Substitutions in a nanobody designed against an archaeal BrnT family toxin

Target, a BrnT family toxin from Archaea: MPDWKNIKLLYGDNTLDHIARHRVSLSEVHNVFDGFFIPYRINVNGALRYFVLGESYGRVLVVILEPSGTNEMLLITAFDAPDSKKKLYRGKLKSE

Starting nanobody, numbered sequentially along the chain: QVQLQESGGGLVQAGGSLRLSCAASGNVAGINGMGWYRQAPGKERELVASIISSGSTNYADSVKGRFTISRDNAKNTVYLQMNSLKPEDTAVYYCAAALGVYPRRREYGESNYDYWGQGTQVTVSS

Predicted complex (target, then binder):
Amino acid sequence: MPDWKNIKLLYGDNTLDHIARHRVSLSEVHNVFDGFFIPYRINVNGALRYFVLGESYGRVLVVILEPSGTNEMLLITAFDAPDSKKKLYRGKLKSE
Amino acid sequence: QVQLQESGGGLVQAGGSLRLSCAASGNVAGINGMGWYRQAPGKERELVASIISSGSTNYADSVKGRFTISRDNAKNTVYLQMNSLKPEDTAVYYCAAALGVYPRRREYGESNYDYWGQGTQVTVSS
Repeated sequence: MPDWKNIKLLYGDNTLDHIARHRVSLSEVHNVFDGFFIPYRINVNGALRYFVLGESYGRVLVVILEPSGTNEMLLITAFDAPDSKKKLYRGKLKSE
Repeated sequence: QVQLQESGGGLVQAGGSLRLSCAASGNVAGINGMGWYRQAPGKERELVASIISSGSTNYADSVKGRFTISRDNAKNTVYLQMNSLKPEDTAVYYCAAALGVYPRRREYGESNYDYWGQGTQVTVSS
């Protein structure tokens, strides 16, 4: 299990250009990890990835990560959460 | 979906020791806070010990110095080592787990725990 408070995000210019096509900035990705977030383990073509629900100032985002070392995560993509995931995320916040 | 399975409860003489285990299964990547609560007959459920993924711990005053919570992230398991047991420690012990990460919190309230085990009885005879 990752130490989610101390993850190091790794990314290149191609990744930043990719998330910009979803109108997501790197600062919004960083904001996800500064607030309440919910990571889920997923398998993509045999590879471990994390599907992370979080927010930046009320904008609910999905961040997709791939582990690449001790507490190091490759940023794969980020995009607006679909409505079902927004409801899931916001529902957990309200139960707090 | 997360399932919690407790083990290690039982009957023990005062001054004795027990080690409780709680194994989490399912999609556990989002579990940050885990802990042990207990409920004695006629009493309200109370926190015993908690641990977050960074290793930060919290203990009830009544168990400090006697109980130790620990976590094996590879096995998704939390342990409660209970030493110097007293009759007052007699209770049903519940494992609990909280979904989601609050990066600035070091402790969680009871309402933040989403998943609960069935409980395991600990009985300390005098």

All structures and binding outcomes here were computed rather than measured, with each outcome resting on an assessment of a predicted interface.

Trial 1. The binder's CDR3 received P103->Q, R104->K and R105->E, which on this prediction would make binding much weaker. The variant could not be placed reliably on the target. P103 had rested against target D34, G35 and F37, R104 had grazed D34, and R105 had formed a salt bridge with target E96. Losing the rigid proline and putting an acid near E96 were both plausible causes.

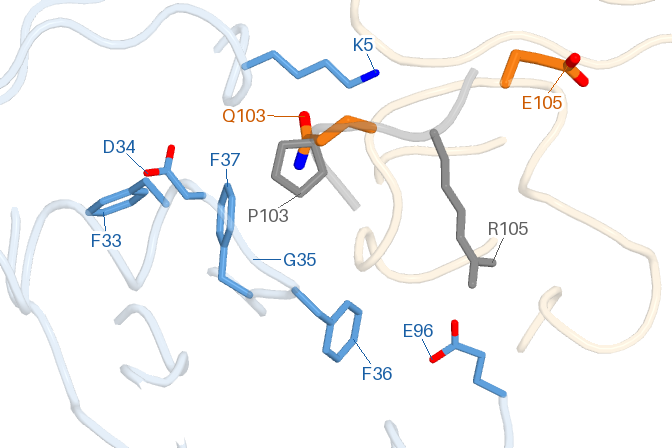
P103->Q and R105->E overlaid on the earlier pose near target K5, D34, F37 and E96, with old side chains gray, new ones orange and target residues blue. Here and below, any dashes link polar atoms that lie close in one sampled model; only those that persist from model to model count as bonds in the text.

Trial 2. After L99->V, P103->N and N112->V in CDR3, predicted binding was far worse than that of the running best, still the starting design. No dependable pose emerged. L99 had lain against target I38 and K92, which a shorter valine might not reach, whereas N112 had only brushed K92 and E96. The proline was again removed, but its share of the loss could not be separated.

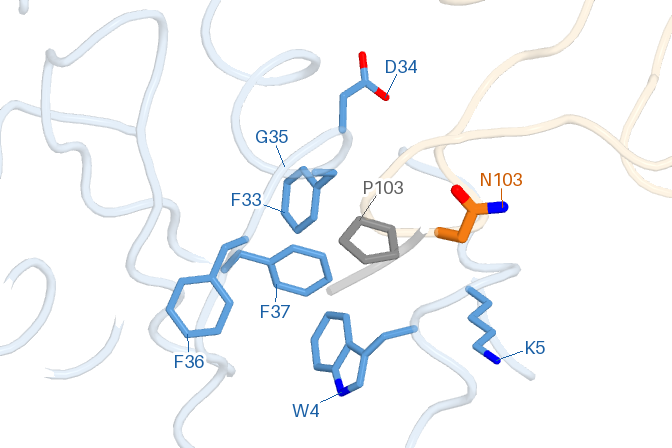
P103->N near target K5, D34, G35 and F37.

Trial 3. Against the target, Y102->R, R105->Q and D114->E in CDR3 made for a worse predicted binder, with an uncertain pose. Y102 had leaned on target F36 and E96, and D114 had paired with target K92. The substitutions removed an aromatic ring, neutralized the partner of E96 and lengthened the partner of K92, any of which could have contributed.

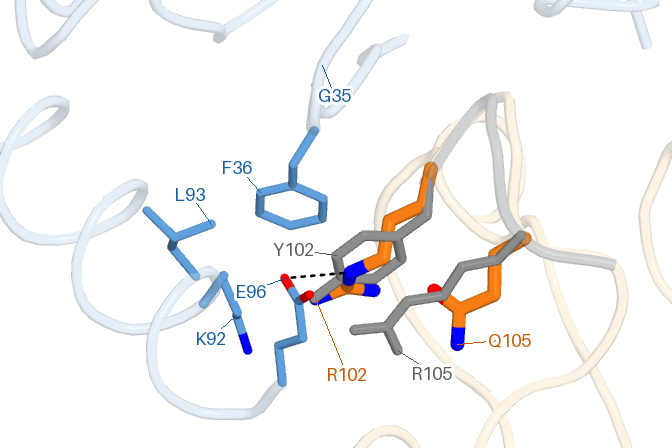
Y102->R and R105->Q near target F36, K92 and E96.

Trial 4. The G100->Y variant showed much poorer predicted binding and no reliable placement. This CDR3 glycine had made only glancing contact with target F36, F37 and I38, but its neighbor V101 was hydrogen-bonded to F37, backbone to backbone. Such a close approach probably left no room for a ring.

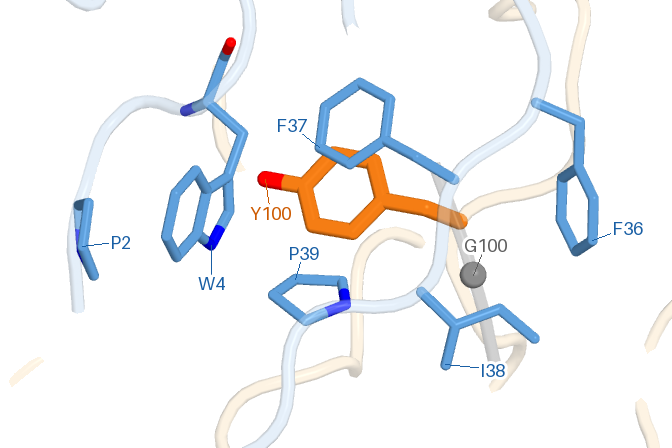
G100->Y overlaid on the earlier pose beside target F36, F37 and I38.

Trial 5. Given G30->F in CDR1, the variant was expected to fall far short of the running best, and its pose was unresolved. The backbone of G30 had been hydrogen-bonded to that of P39, in a target strand. Phenylalanine can form the same bond in principle, so its bulk or its narrower range of backbone angles was the likelier problem.

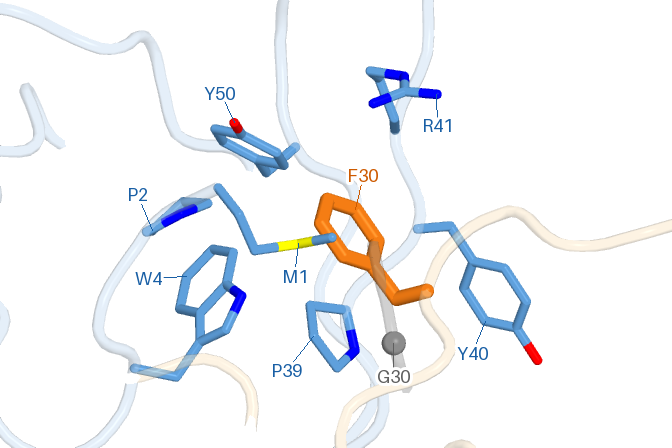
G30->F near target W4, P39, Y40 and Y50.

Trial 6. G100->N with Y102->K in CDR3 would, on this prediction, make binding much weaker. The model gave no trustworthy arrangement of the complex. Asparagine may have crowded the approach to target F36, F37 and I38, while lysine offered F36 no flat surface to replace the tyrosine ring.

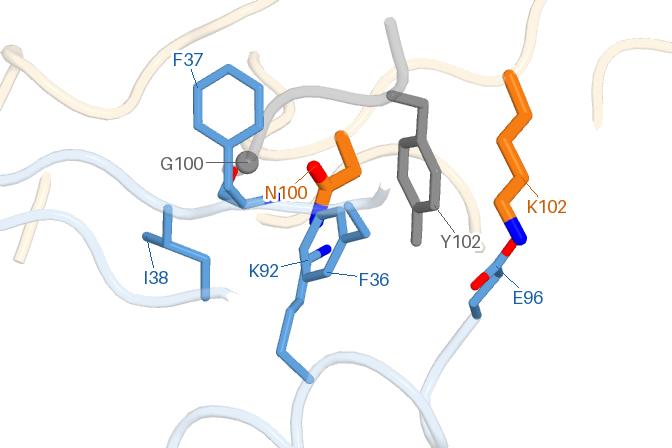
G100->N and Y102->K overlaid on the earlier pose near target F36, F37, I38 and E96.

Trial 7. Modelled binding after D114->Y alone was far worse than that of the running best, with no settled pose. The CDR3 aspartate had lain against K92, on a target helix, and formed a salt bridge with it. The result suggested that a large neutral ring could not stand in for a compact acid beside this lysine.

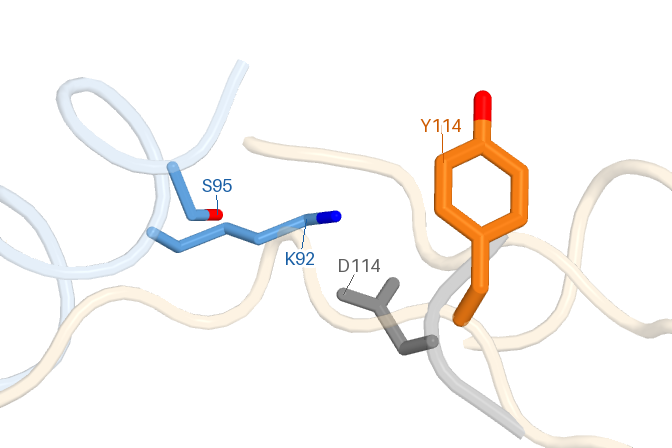
D114->Y overlaid on the earlier pose near target K92 and S95.

Trial 8. Y102->M and R105->I in CDR3 made for a much worse binder in the prediction, and the variant could not be positioned with confidence. Both new side chains were hydrophobic, but methionine lacked the ring that had met target F36, and isoleucine could not pair with target E96. Hydrophobicity alone apparently did not suit this patch.

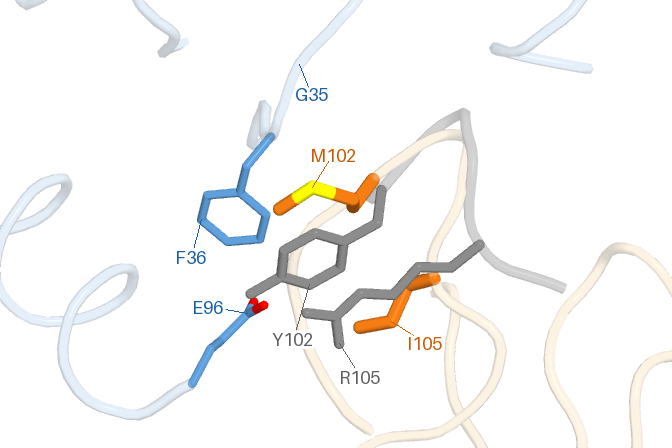
Y102->M and R105->I near target G35, F36 and E96.

Trial 9. The V101->T variant showed much poorer computed binding, with its position on the target left uncertain. In CDR3, V101 had nestled against target W4 and F37. Threonine has nearly the same shape but exchanges a methyl for a hydroxyl, so the likely cost was burying a polar group against aromatic rings.

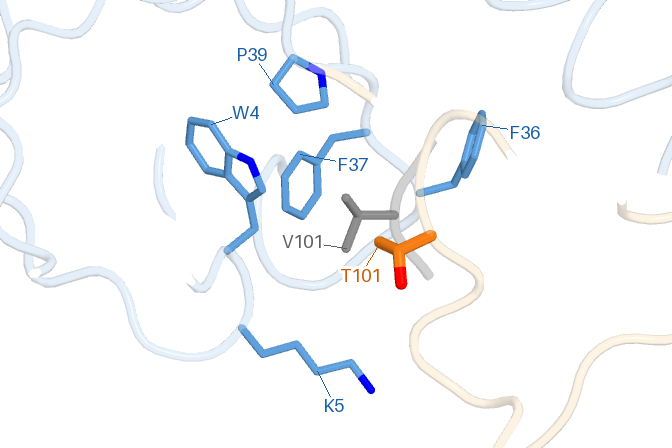
V101->T overlaid on the earlier pose near target W4, F37 and P39.

Trial 10. Given V28->L in CDR1 and G100->S in CDR3, the variant was expected to fall well short of the running best. It yielded no credible pose. V28 had only skimmed target M1. Together with the tyrosine and asparagine results, this suggested that position 100 tolerated little beyond glycine, although V28->L could not be excluded as a cause.

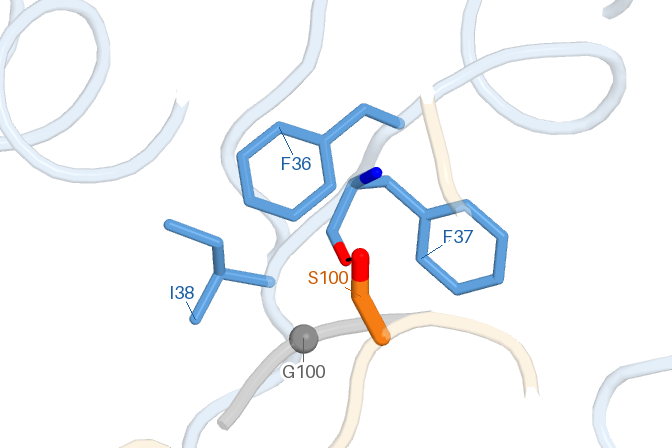
G100->S beside target F36, F37 and I38.

Trial 11. S53->F in CDR2, with G109->S and N112->S in CDR3, would make binding stronger on this prediction. S53 had scarcely reached target D3, whereas F53 settled against the nonpolar target M1. S112 turned the loose contacts of asparagine into hydrogen bonds, to target E96 and, through its backbone, to K92. S109 merely grazed E96, and binder N27 gained contact with target R41. Positions 53 and 112 looked the likeliest contributors, but none was isolated. All three substitutions were carried forward as the new running best.

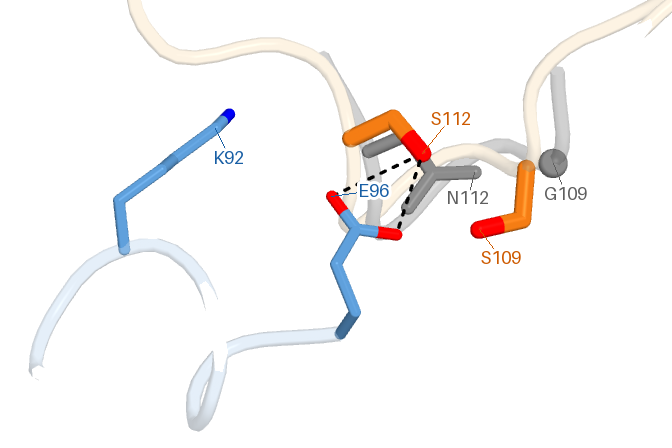
N112->S and G109->S near target K92 and E96.

Trial 12. Predicted binding after S56->R in CDR2 was worse than that of the running best, and the substitution was dropped. Neither serine nor arginine made lasting contact with the target, so the contacts did not explain the decline.

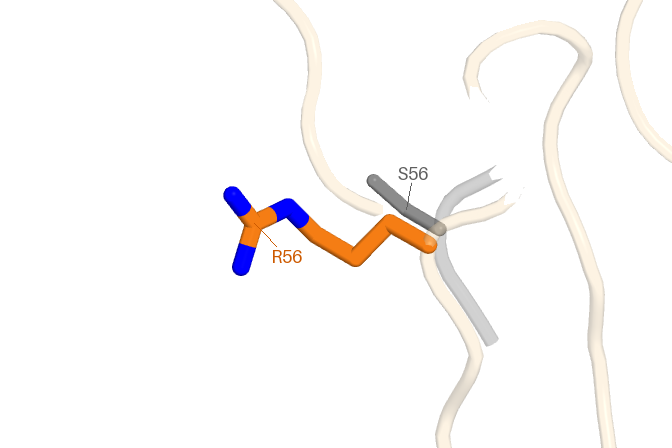
S56->R, with no target residue close enough to be drawn.

Trial 13. Against the target, R105->I and S112->N in CDR3 made for a worse modelled binder. I105 lost the salt bridge to target E96 and found no other partner. N112 gave up the hydrogen bonds to K92 and E96, keeping only a faint contact with K92. A new hydrogen bond from binder Y102 to target K92 apparently did not compensate, and the running best stood.

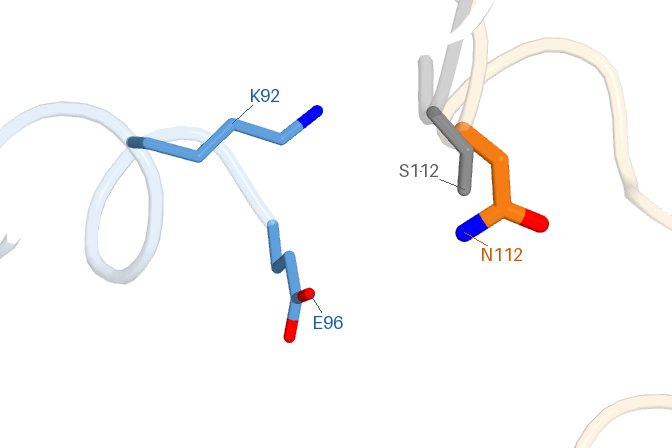
S112->N near target K92 and E96.

Trial 14. The G26->Y variant showed much poorer predicted binding and lacked a dependable pose. The backbone of this CDR1 glycine had accepted a hydrogen bond from target R41. As at position 30, an aromatic side chain may have disturbed a loop shape that relied on glycine.

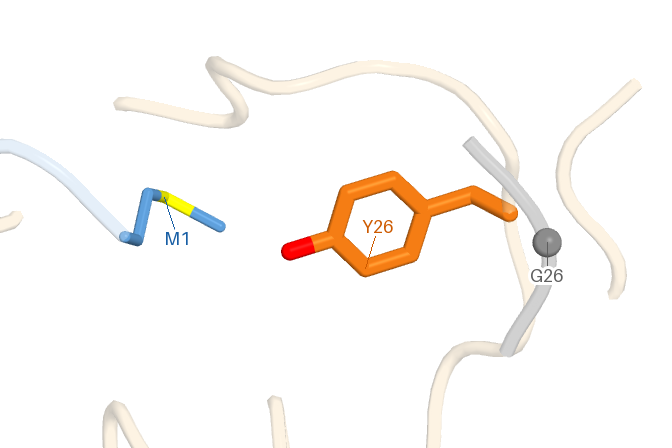
G26->Y near target M1.

Trial 15. Given S54->D in CDR2 and S111->N in CDR3, the variant was expected to surpass the running best. S54 had already touched target K5, and aspartate kept that contact while adding a salt bridge. N111, like the serine before it, only brushed target S95 and E96, and binder N27 lost its packing against target R41. The new charge pair was the more plausible source of the gain. Both substitutions entered the running best.

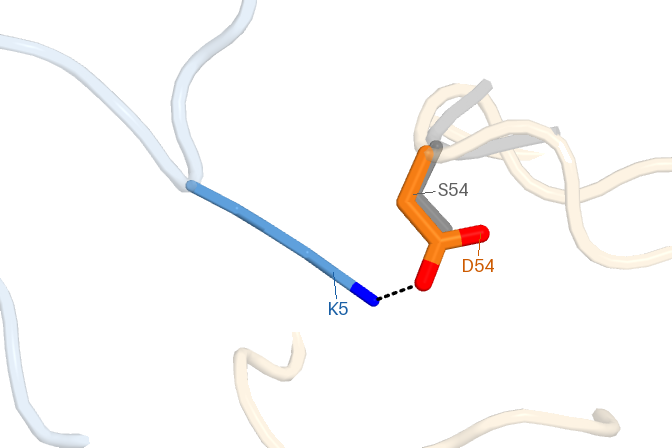
S54->D beside target K5.

Trial 16. On this prediction, Y102->F and N111->Y in CDR3 would make binding much weaker. F102 still lay against target F36 and E96 but lacked the hydroxyl that had been hydrogen-bonded to E96. Y111 kept a marginal contact with target S95 and lost that with E96. These modest changes did not fully account for so large a drop, and neither substitution was kept.

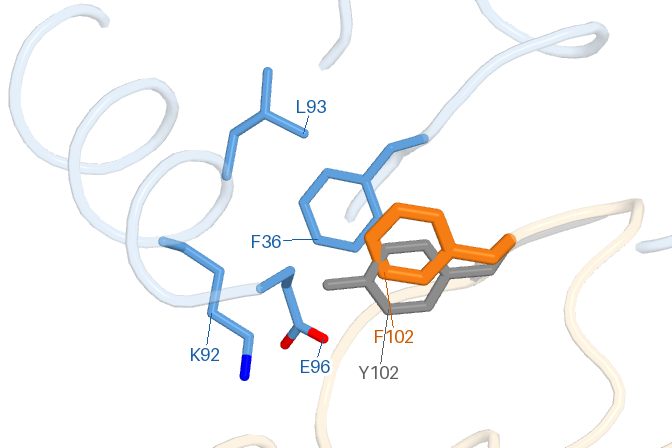
Y102->F near target F36, K92 and E96.

Trial 17. Computed binding after N32->D in CDR1 was far better than that of the running best. N32 had sat at the fringe of target W4 and K5, and the similarly sized aspartate formed a salt bridge with K5, probably the main source of the gain. Binder N27 also gained contact with target Y40 and R41, as did F53 with target D3. D54 stopped packing against K5 but kept its salt bridge. Y102 lost its hydrogen bond to target E96, suggesting that this bond was dispensable. The variant became the running best.

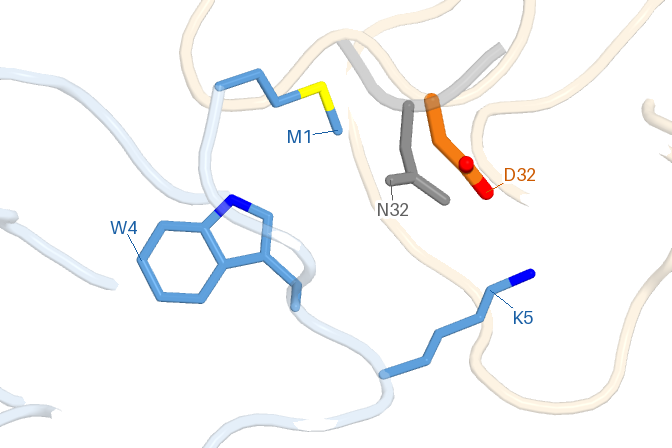
N32->D near target M1, W4 and K5.

Trial 18. I31->M in CDR1 and P103->Q in CDR3 made for a much worse predicted binder, which could not be placed reliably. I31 had been only marginally in touch with target M1, whereas P103 had fitted against target D34, G35 and F37. Every variant lacking this proline fared much worse, consistent with a role in shaping CDR3, although it was never replaced alone.

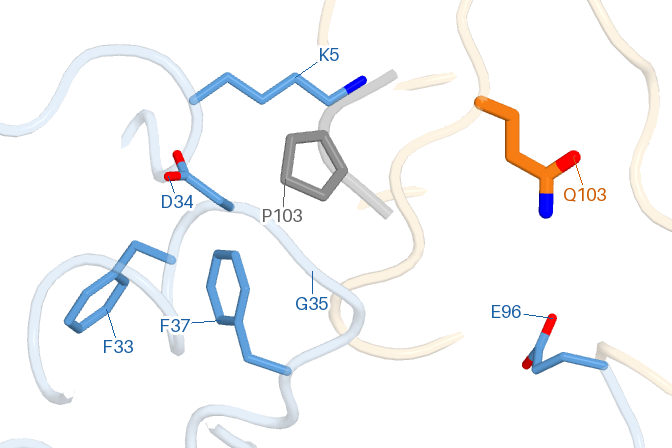
P103->Q overlaid on the earlier pose near target D34, G35 and F37.

The best design overall came from trial 17 and carried N32->D, S53->F, S54->D, G109->S, S111->N and N112->S. It was predicted to bind far better than the starting nanobody, and its interface was modelled with confidence.

Final sequence: QVQLQESGGGLVQAGGSLRLSCAASGNVAGIDGMGWYRQAPGKERELVASIIFDGSTNYADSVKGRFTISRDNAKNTVYLQMNSLKPEDTAVYYCAAALGVYPRRREYSENSYDYWGQGTQVTVSS

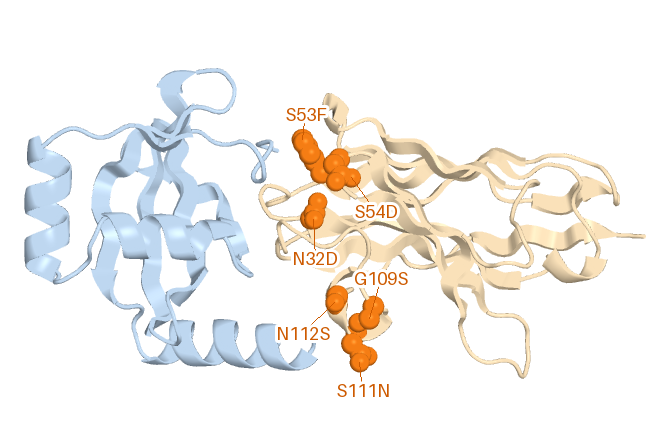
The final complex, with the target pale blue, the binder pale orange and the side chains that differ from the start shown as orange spheres.

The predictions favored a binder with a close-fitting nonpolar center and matched charges around it. At the center, binder V101 met target W4, F37 and P39, L99 met I38 and Y40, Y102 met F36, and P103 met D34, G35 and F37. Glycines were preferred at binder positions 26, 30 and 100, where the loops approached the target closely, and N27 and A29 added contacts around target R41 and Y50.

Around this center, the predictions favored short acids at binder positions 32 and 54 for target K5, aspartate at 114 for K92, and arginine at 105 for E96. Serine at 112, bonding to K92 and E96, and phenylalanine at 53, against M1 and D3, accompanied a further predicted gain. The clearest single improvement came from giving K5 an acidic partner at position 32.

The predictions argued against aromatic rings in place of those glycines or D114, a polar side chain at 101, and arginine at 56. On the less direct evidence of combined substitutions, they also favored leaving Y102, P103 and R105 unchanged.